# Mutational analysis of a minibinder against an Mss4-like protein

The target was an Mss4-like protein from Dothideomycetes.

Target sequence: MATASPPRASPTPASTSAAPAETPVYTYHCVCTQLLFATTTPLSSLPRRGASNPDTTPLDRAYILPLPTRPPEEDDEDRHYALLLHVQPDRDRKPRIVQREDGLEKRYPQRCARCRCAVGYHLDWSHWGSEGEGKSGARGDVAYLLEGAVVGTEEMKRGEGGDTGAGR

Starting binder sequence: SEEENREIDRRAAEIEREIDRLEREQIKDRYGPIIREGRRVVANARLLIRAIRQNRGGGFLLQVRRELLRDLERLLRRLRRLLAQ

The two are predicted to dock like this:
Amino acid sequence: MATASPPRASPTPASTSAAPAETPVYTYHCVCTQLLFATTTPLSSLPRRGASNPDTTPLDRAYILPLPTRPPEEDDEDRHYALLLHVQPDRDRKPRIVQREDGLEKRYPQRCARCRCAVGYHLDWSHWGSEGEGKSGARGDVAYLLEGAVVGTEEMKRGEGGDTGAGR
Amino acid sequence: SEEENREIDRRAAEIEREIDRLEREQIKDRYGPIIREGRRVVANARLLIRAIRQNRGGGFLLQVRRELLRDLERLLRRLRRLLAQ
């Protein structure tokens, strides 16, 4: 009963339809329509805060978006990559304190550059014990995106075209 | 246009060459931050151009493309200045 993998190697020809040689890129917007970020991993595939322990679910169930500091070209074409475009910190740059069940949490809000609505946040390095050794301030290689604050380009187009949207 | 996409590809390639040269010719620790920034900027440019070619983002990405070209040219000038020292 070895951990048998799925059947190997189907003799089926590889490309039934042209799988693009290039990794798909997804784009996301503020509710005000400003383009905010692009990513190779859609939001629906990202982990959420608290997903591994529902009893300690954070208040916001934010999407966890890695922002790698190293480019994917040196390693693997399939590696996740993402970037923020028109997202800015608060003008005063102060962390905000949010109370959680296990203590206080420092957040650095991230806002739409156009309408200034909060769209996400970074956490302070202090929330990563040994992993944050020697580091301080906002951890900028991960963004937490607020549920309901951003919308994918395709979803935005459906809303524009449909007026009332629902129905399907 | 696709001509603009190709121009961004060319600028990204130029930056990558200057970064490779800087990394080869300079003490890595001293120029580490700008090398990392440059590689990130190249990766960002390539992701955005891929998104544009995939017809994602519509007109919003076209505005970003114009901003990107200016940023790439600015970075390229910075790198060439450093290499001239």

All structures and effects on binding described here came from computation rather than experiment.

## Helix 2 and the adjoining loop

For the first step, R40->Q + R56->I in the binder, the predicted effect on binding was unfavorable. In helix 2, R40 had only grazed target T69 and Y81, whereas Q40 hydrogen-bonded to target Y81 and the backbone of target P68. In the loop, I56 lost the arginine's hydrogen bond to the backbone of target V25 and found no lasting partner. Binder R39 and Q54 also lost contacts. These losses may have outweighed the new bonds, although neither mutation was tested alone. The starting sequence remained the working design.

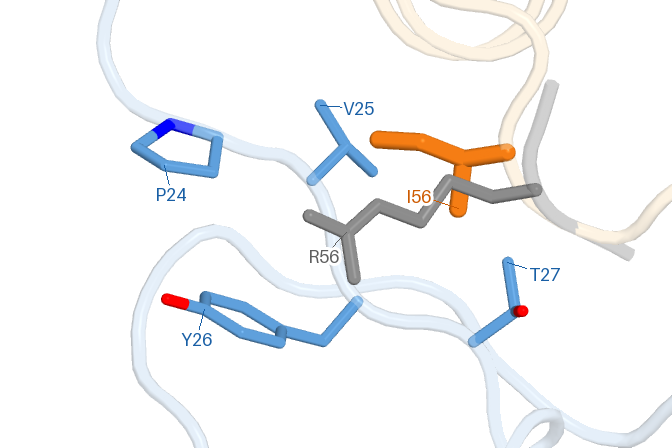
R56->I beside target P24, V25, Y26 and T27, with the old side chain in gray, the new one in orange and target residues in blue. These views use one predicted model apiece and draw its polar contacts as dashes; the discussion ignores those that don't recur across predictions.

The R40->M variant was predicted to bind better and became the working design. Methionine lay against target T69, R70, P71 and Y81, while binder R39 left target P71. A flexible, nonpolar chain plausibly suited the proline and tyrosine rings, and it avoided placing a positive charge near target R70.

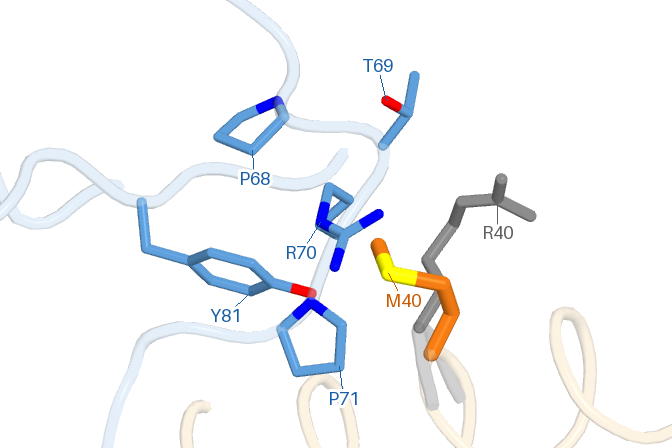
R40->M with target P68, T69, R70, P71 and Y81.

With L48->F, in helix 2, the binder ranked far below the working design in predicted binding. Leucine had rested on target L85, but phenylalanine held no stable contact. Both are hydrophobic, so shape probably mattered, and leucine was retained.

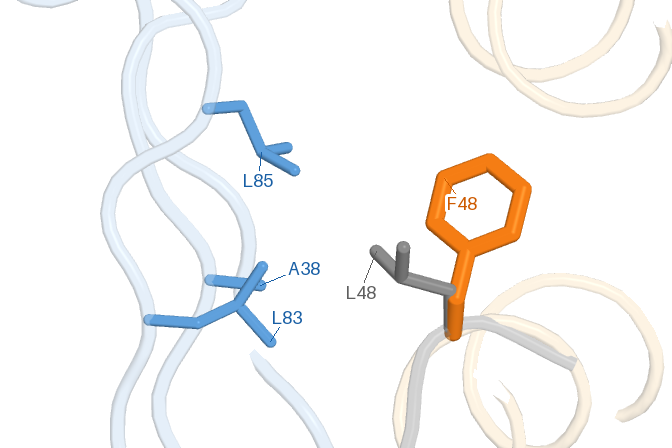
L48->F with target A38, L83 and L85.

## Helix 3, the preceding loop and helix 1

With F60->H, in helix 3, the binder was expected to bind much as before. Histidine preserved the contact with target T33 and added a hydrogen bond to its backbone. That bond may only have repaid the cost of removing water from a polar ring. The mutation was not kept.

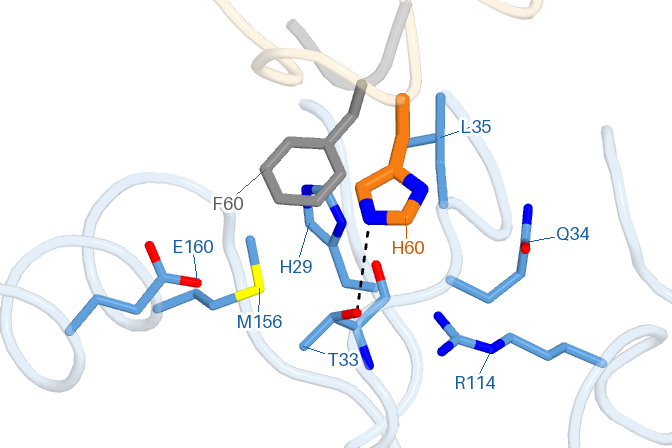
F60->H with target H29, T33, L35 and M156.

For R56->V, the computed verdict was neutral, and the working design stood. The loop residue exchanged its hydrogen bond to the backbone of target V25 for packing against target T27, which suggested that the arginine's bond was replaceable.

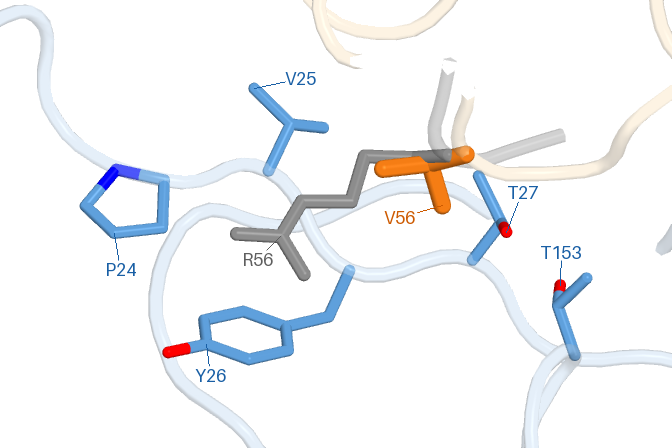
R56->V with target V25, T27 and T153.

The A12->V + V64->T variant was modelled as a better binder, and both mutations were carried forward. Position 12, in helix 1, made no lasting target contact with either side chain. In helix 3, V64 had only brushed target L35 and H86, whereas the similarly sized but more polar T64 settled against target L35. Binder N55 gained a hydrogen bond to target K157 and binder F60 reached target T153 and K157, while binder R50 left target E22. The binder may have shifted toward the target helix bearing T153 and K157, but the gain could not be assigned to either mutation.

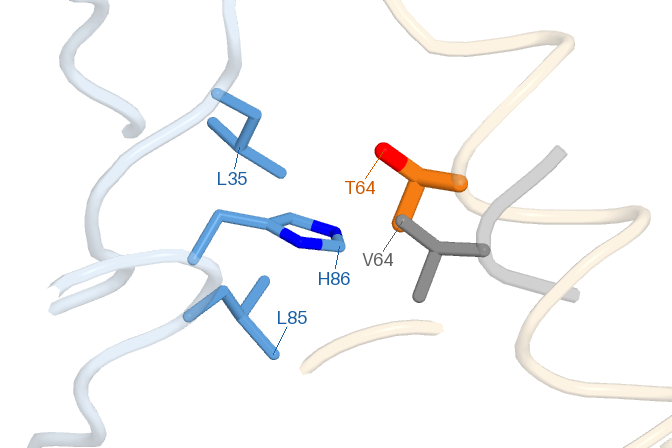
V64->T with target L35, L85 and H86.

With F60->W, predicted binding ranked alongside that of the working design, which kept phenylalanine. The larger ring still touched target T153 and M156, and traded target K157 for T33 and E160. Together with the histidine result, this suggested a site that accepted several aromatic rings without rewarding extra size.

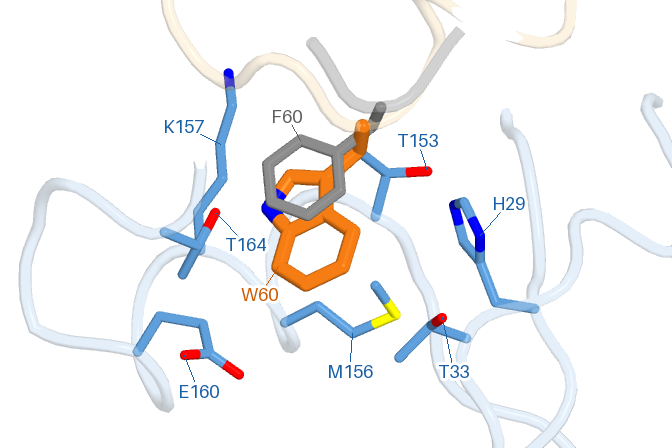
F60->W with target T33, T153, M156, K157 and E160.

## The polar rim and neighboring packing sites

With Q54->R + E67->N, the binder was expected to hold the target less tightly, and the pair was dropped. Near the end of helix 2, Q54 had hydrogen-bonded to the backbone of target T23 and V25 and leaned on target P24; arginine merely skimmed this segment. In helix 3, the shorter N67 lost the glutamate's hydrogen bond to target H86. Either loss could have contributed.

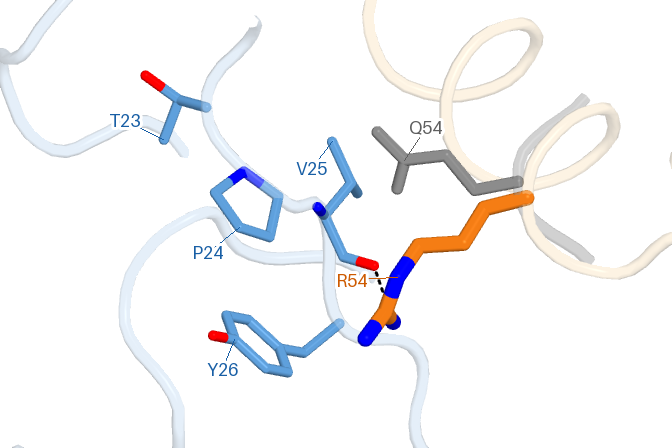
Q54->R with target T23, P24, V25 and Y26.

The predicted effect of Q54->Y was neutral, and it was not adopted. Tyrosine stayed against target P24 but gave up both backbone bonds. Binder N55 switched its hydrogen bonding from target K157 to target T27 and the V25 backbone, and binder L47 gained contact with target A82. These neighbors may have compensated for the missing glutamine.

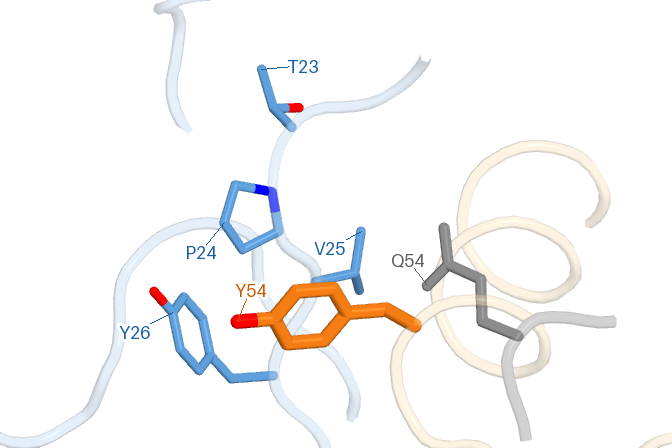
Q54->Y with target T23, P24, V25 and Y26.

The L48->F variant of the current working design was predicted to bind worse and was set aside. This time phenylalanine did engage, touching target L35 and L85 where leucine had touched target L83 and L85. Helix 3 contacts also changed: binder F60 moved from target T153 to H29 and T33, and binder T64 hydrogen-bonded to target H86. A penalty in both backgrounds suggested that branched leucine fitted better than a rigid ring.

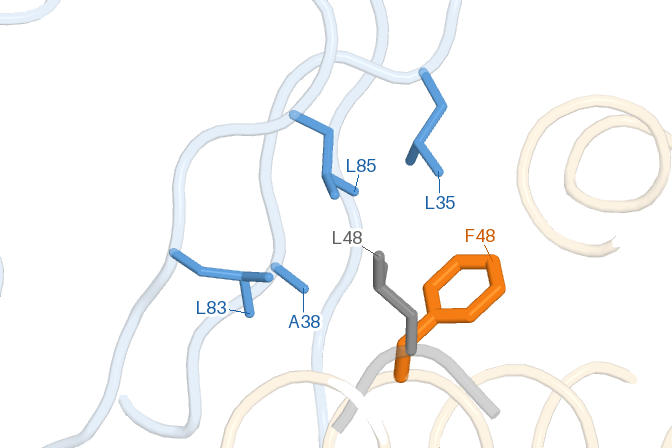
L48->F with target L35, A38, L83 and L85.

With Q54->N + N55->K, the binder fell far below the working design in computed binding, and neither mutation was kept. Asparagine, one methylene shorter than glutamine, lost all steady contact at position 54. Binder K55 formed a salt bridge with target E154 in place of the earlier contacts with target T153 and K157, and binder F60 also left target T153. The salt bridge evidently did not offset the combined losses.

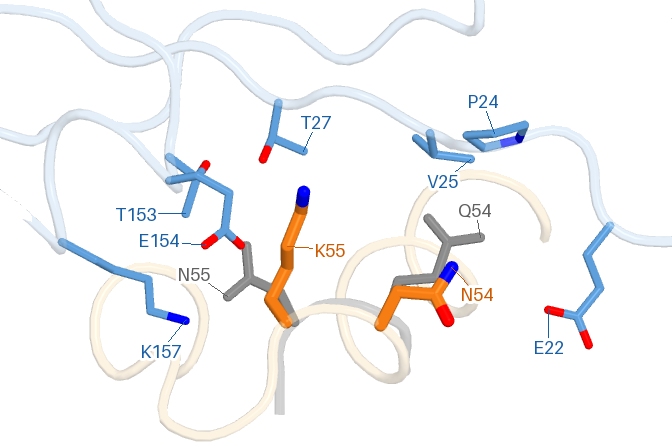
Q54->N + N55->K with target P24, V25, T153, E154 and K157.

With N55->D, the binder was predicted to bind about as before, so asparagine stayed. Aspartate formed a salt bridge with target K157 but sat near the negative charge of target E154. Attraction and repulsion may have roughly cancelled.

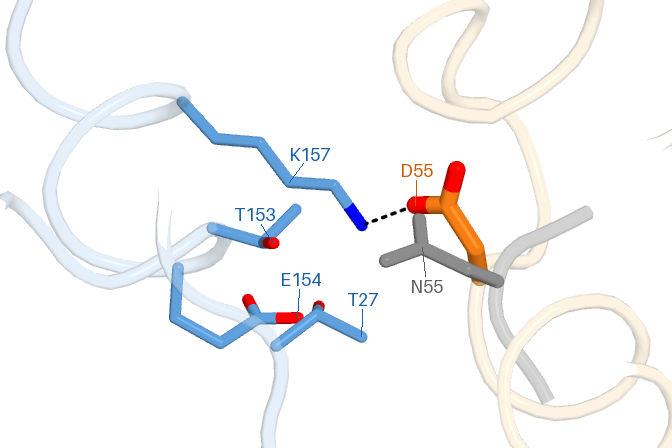
N55->D with target T27, T153, E154 and K157.

## The binding face of helix 2 and the loop before it

For A51->Y, the computed verdict was strongly unfavorable, and alanine was retained. Tyrosine kept the contact with target V25 and reached target T27, but binder L47 lost target Y81, and binder L61 and T64 lost target L35. In this background, accommodating the large ring seemed to disturb packing along both helices.

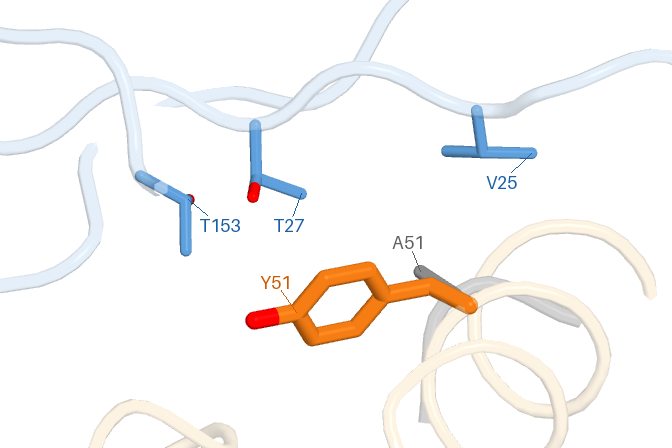
A51->Y with target V25, T27 and T153.

The N44->M variant was predicted to bind far worse and was discarded. Methionine still touched target L83 but could not reproduce the amide's hydrogen bond to target Y81. Binder M40 also lost target T69, and binder F60 lost target T153. The bond may therefore have helped to position the wider interface.

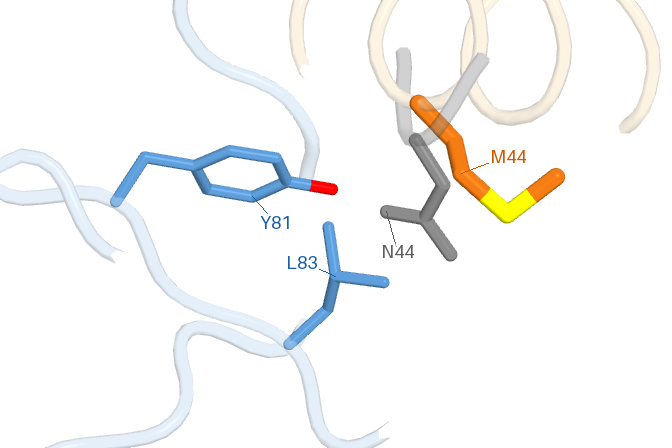
N44->M with target Y81 and L83.

With M40->E, the binder ranked below the working design in predicted binding, and methionine remained. Glutamate lost the packing against target T69, R70 and P71 and formed no stable salt bridge, despite the nearby arginine. This supported the inference that the target loop favored nonpolar packing over a charge of either sign.

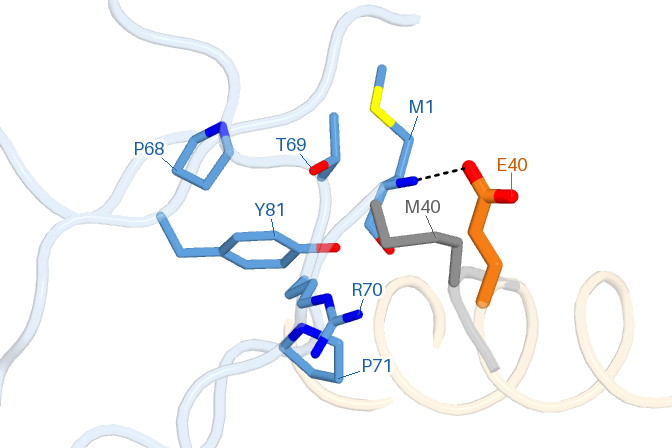
M40->E with target T69, R70, P71 and Y81.

With Y31->P, the binder was expected to bind more tightly, and this variant became the working design. Neither residue at this loop position made steady contact with the target. Elsewhere, binder R50, Q54 and F60 gained packing against target T23, V25 and H29, respectively. Binder L47 left target L83, and binder Q54 and N55 lost their hydrogen bonds to the target T23 backbone and K157. These mixed changes did not clearly explain the gain. Proline restricts the backbone and may have altered how the helices were presented.

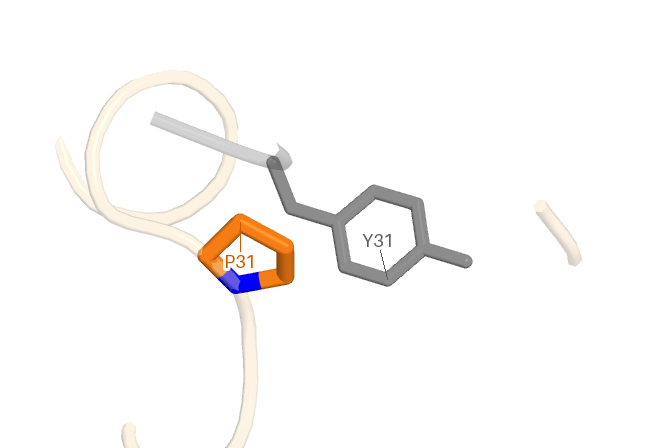
Y31->P, with no target residue near enough to be drawn.

For A51->Y in this new background, the predicted effect was neutral, and the mutation was not kept. Tyrosine again touched target V25 and T27, now also hydrogen-bonding to the latter. Binder Q54 and E67 gained hydrogen bonds to the target T23 backbone and Q34, while binder R50, Q54 and L61 lost some packing. Binder L47 kept its contact with target Y81 this time. The cost of a bulky residue thus appeared to depend on the surrounding design.

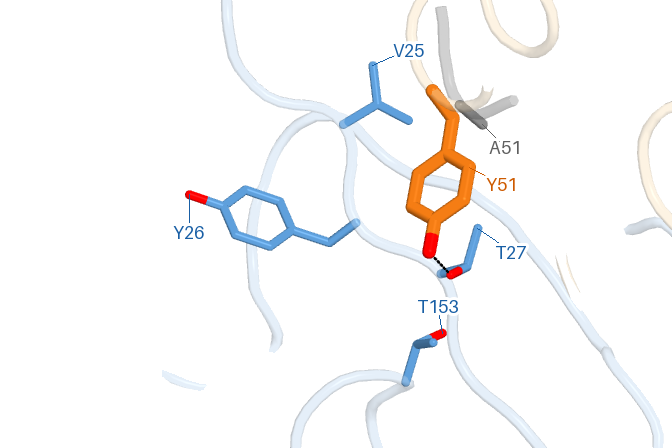
A51->Y with target V25, Y26, T27 and T153.

## The interface as a whole

The best design carried A12->V + Y31->P + R40->M + V64->T. Its predicted binding was far better than that of the starting design, and its interface was modelled with confidence.

Final binder sequence: SEEENREIDRRVAEIEREIDRLEREQIKDRPGPIIREGRMVVANARLLIRAIRQNRGGGFLLQTRRELLRDLERLLRRLRRLLAQ

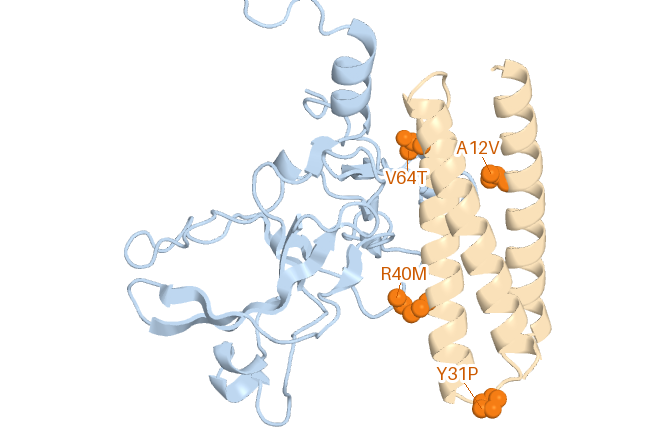
The final complex, with the target in pale blue, the binder in pale orange and the side chains that differ from the start as orange spheres.

The predictions favored a largely nonpolar face on binder helix 2: methionine at 40 against target T69, R70 and P71, leucine at 47 against target V25, A38 and Y81, and leucine at 48 against target L83 and L85. Within this face they favored asparagine at 44, hydrogen-bonded to target Y81, while alanine sufficed at 51. At the rim, binder R50 and Q54 bonded to the backbone of target T23 and V25, although tyrosine was tolerated at 54.

On helix 3, an aromatic residue at 60 and threonine at 64 met target H29 and T153. Binder L68 covered target T27 and L35, and the acidic binder residues E67 and D71 bonded to the target L35 backbone and H86. Positions 47, 50, 68 and 71 were never mutated, so their roles rested on contacts alone. Away from the interface, proline was favored at 31, and valine at 12 was supported only together with T64.

The predictions argued against phenylalanine at binder position 48, methionine at 44, a charged residue at 40, and the paired mutations that stripped hydrogen bonds from the rim. Tyrosine at 51 was at best neutral. Added hydrogen bonds or salt bridges often brought no predicted benefit, particularly when established contacts were given up to make them.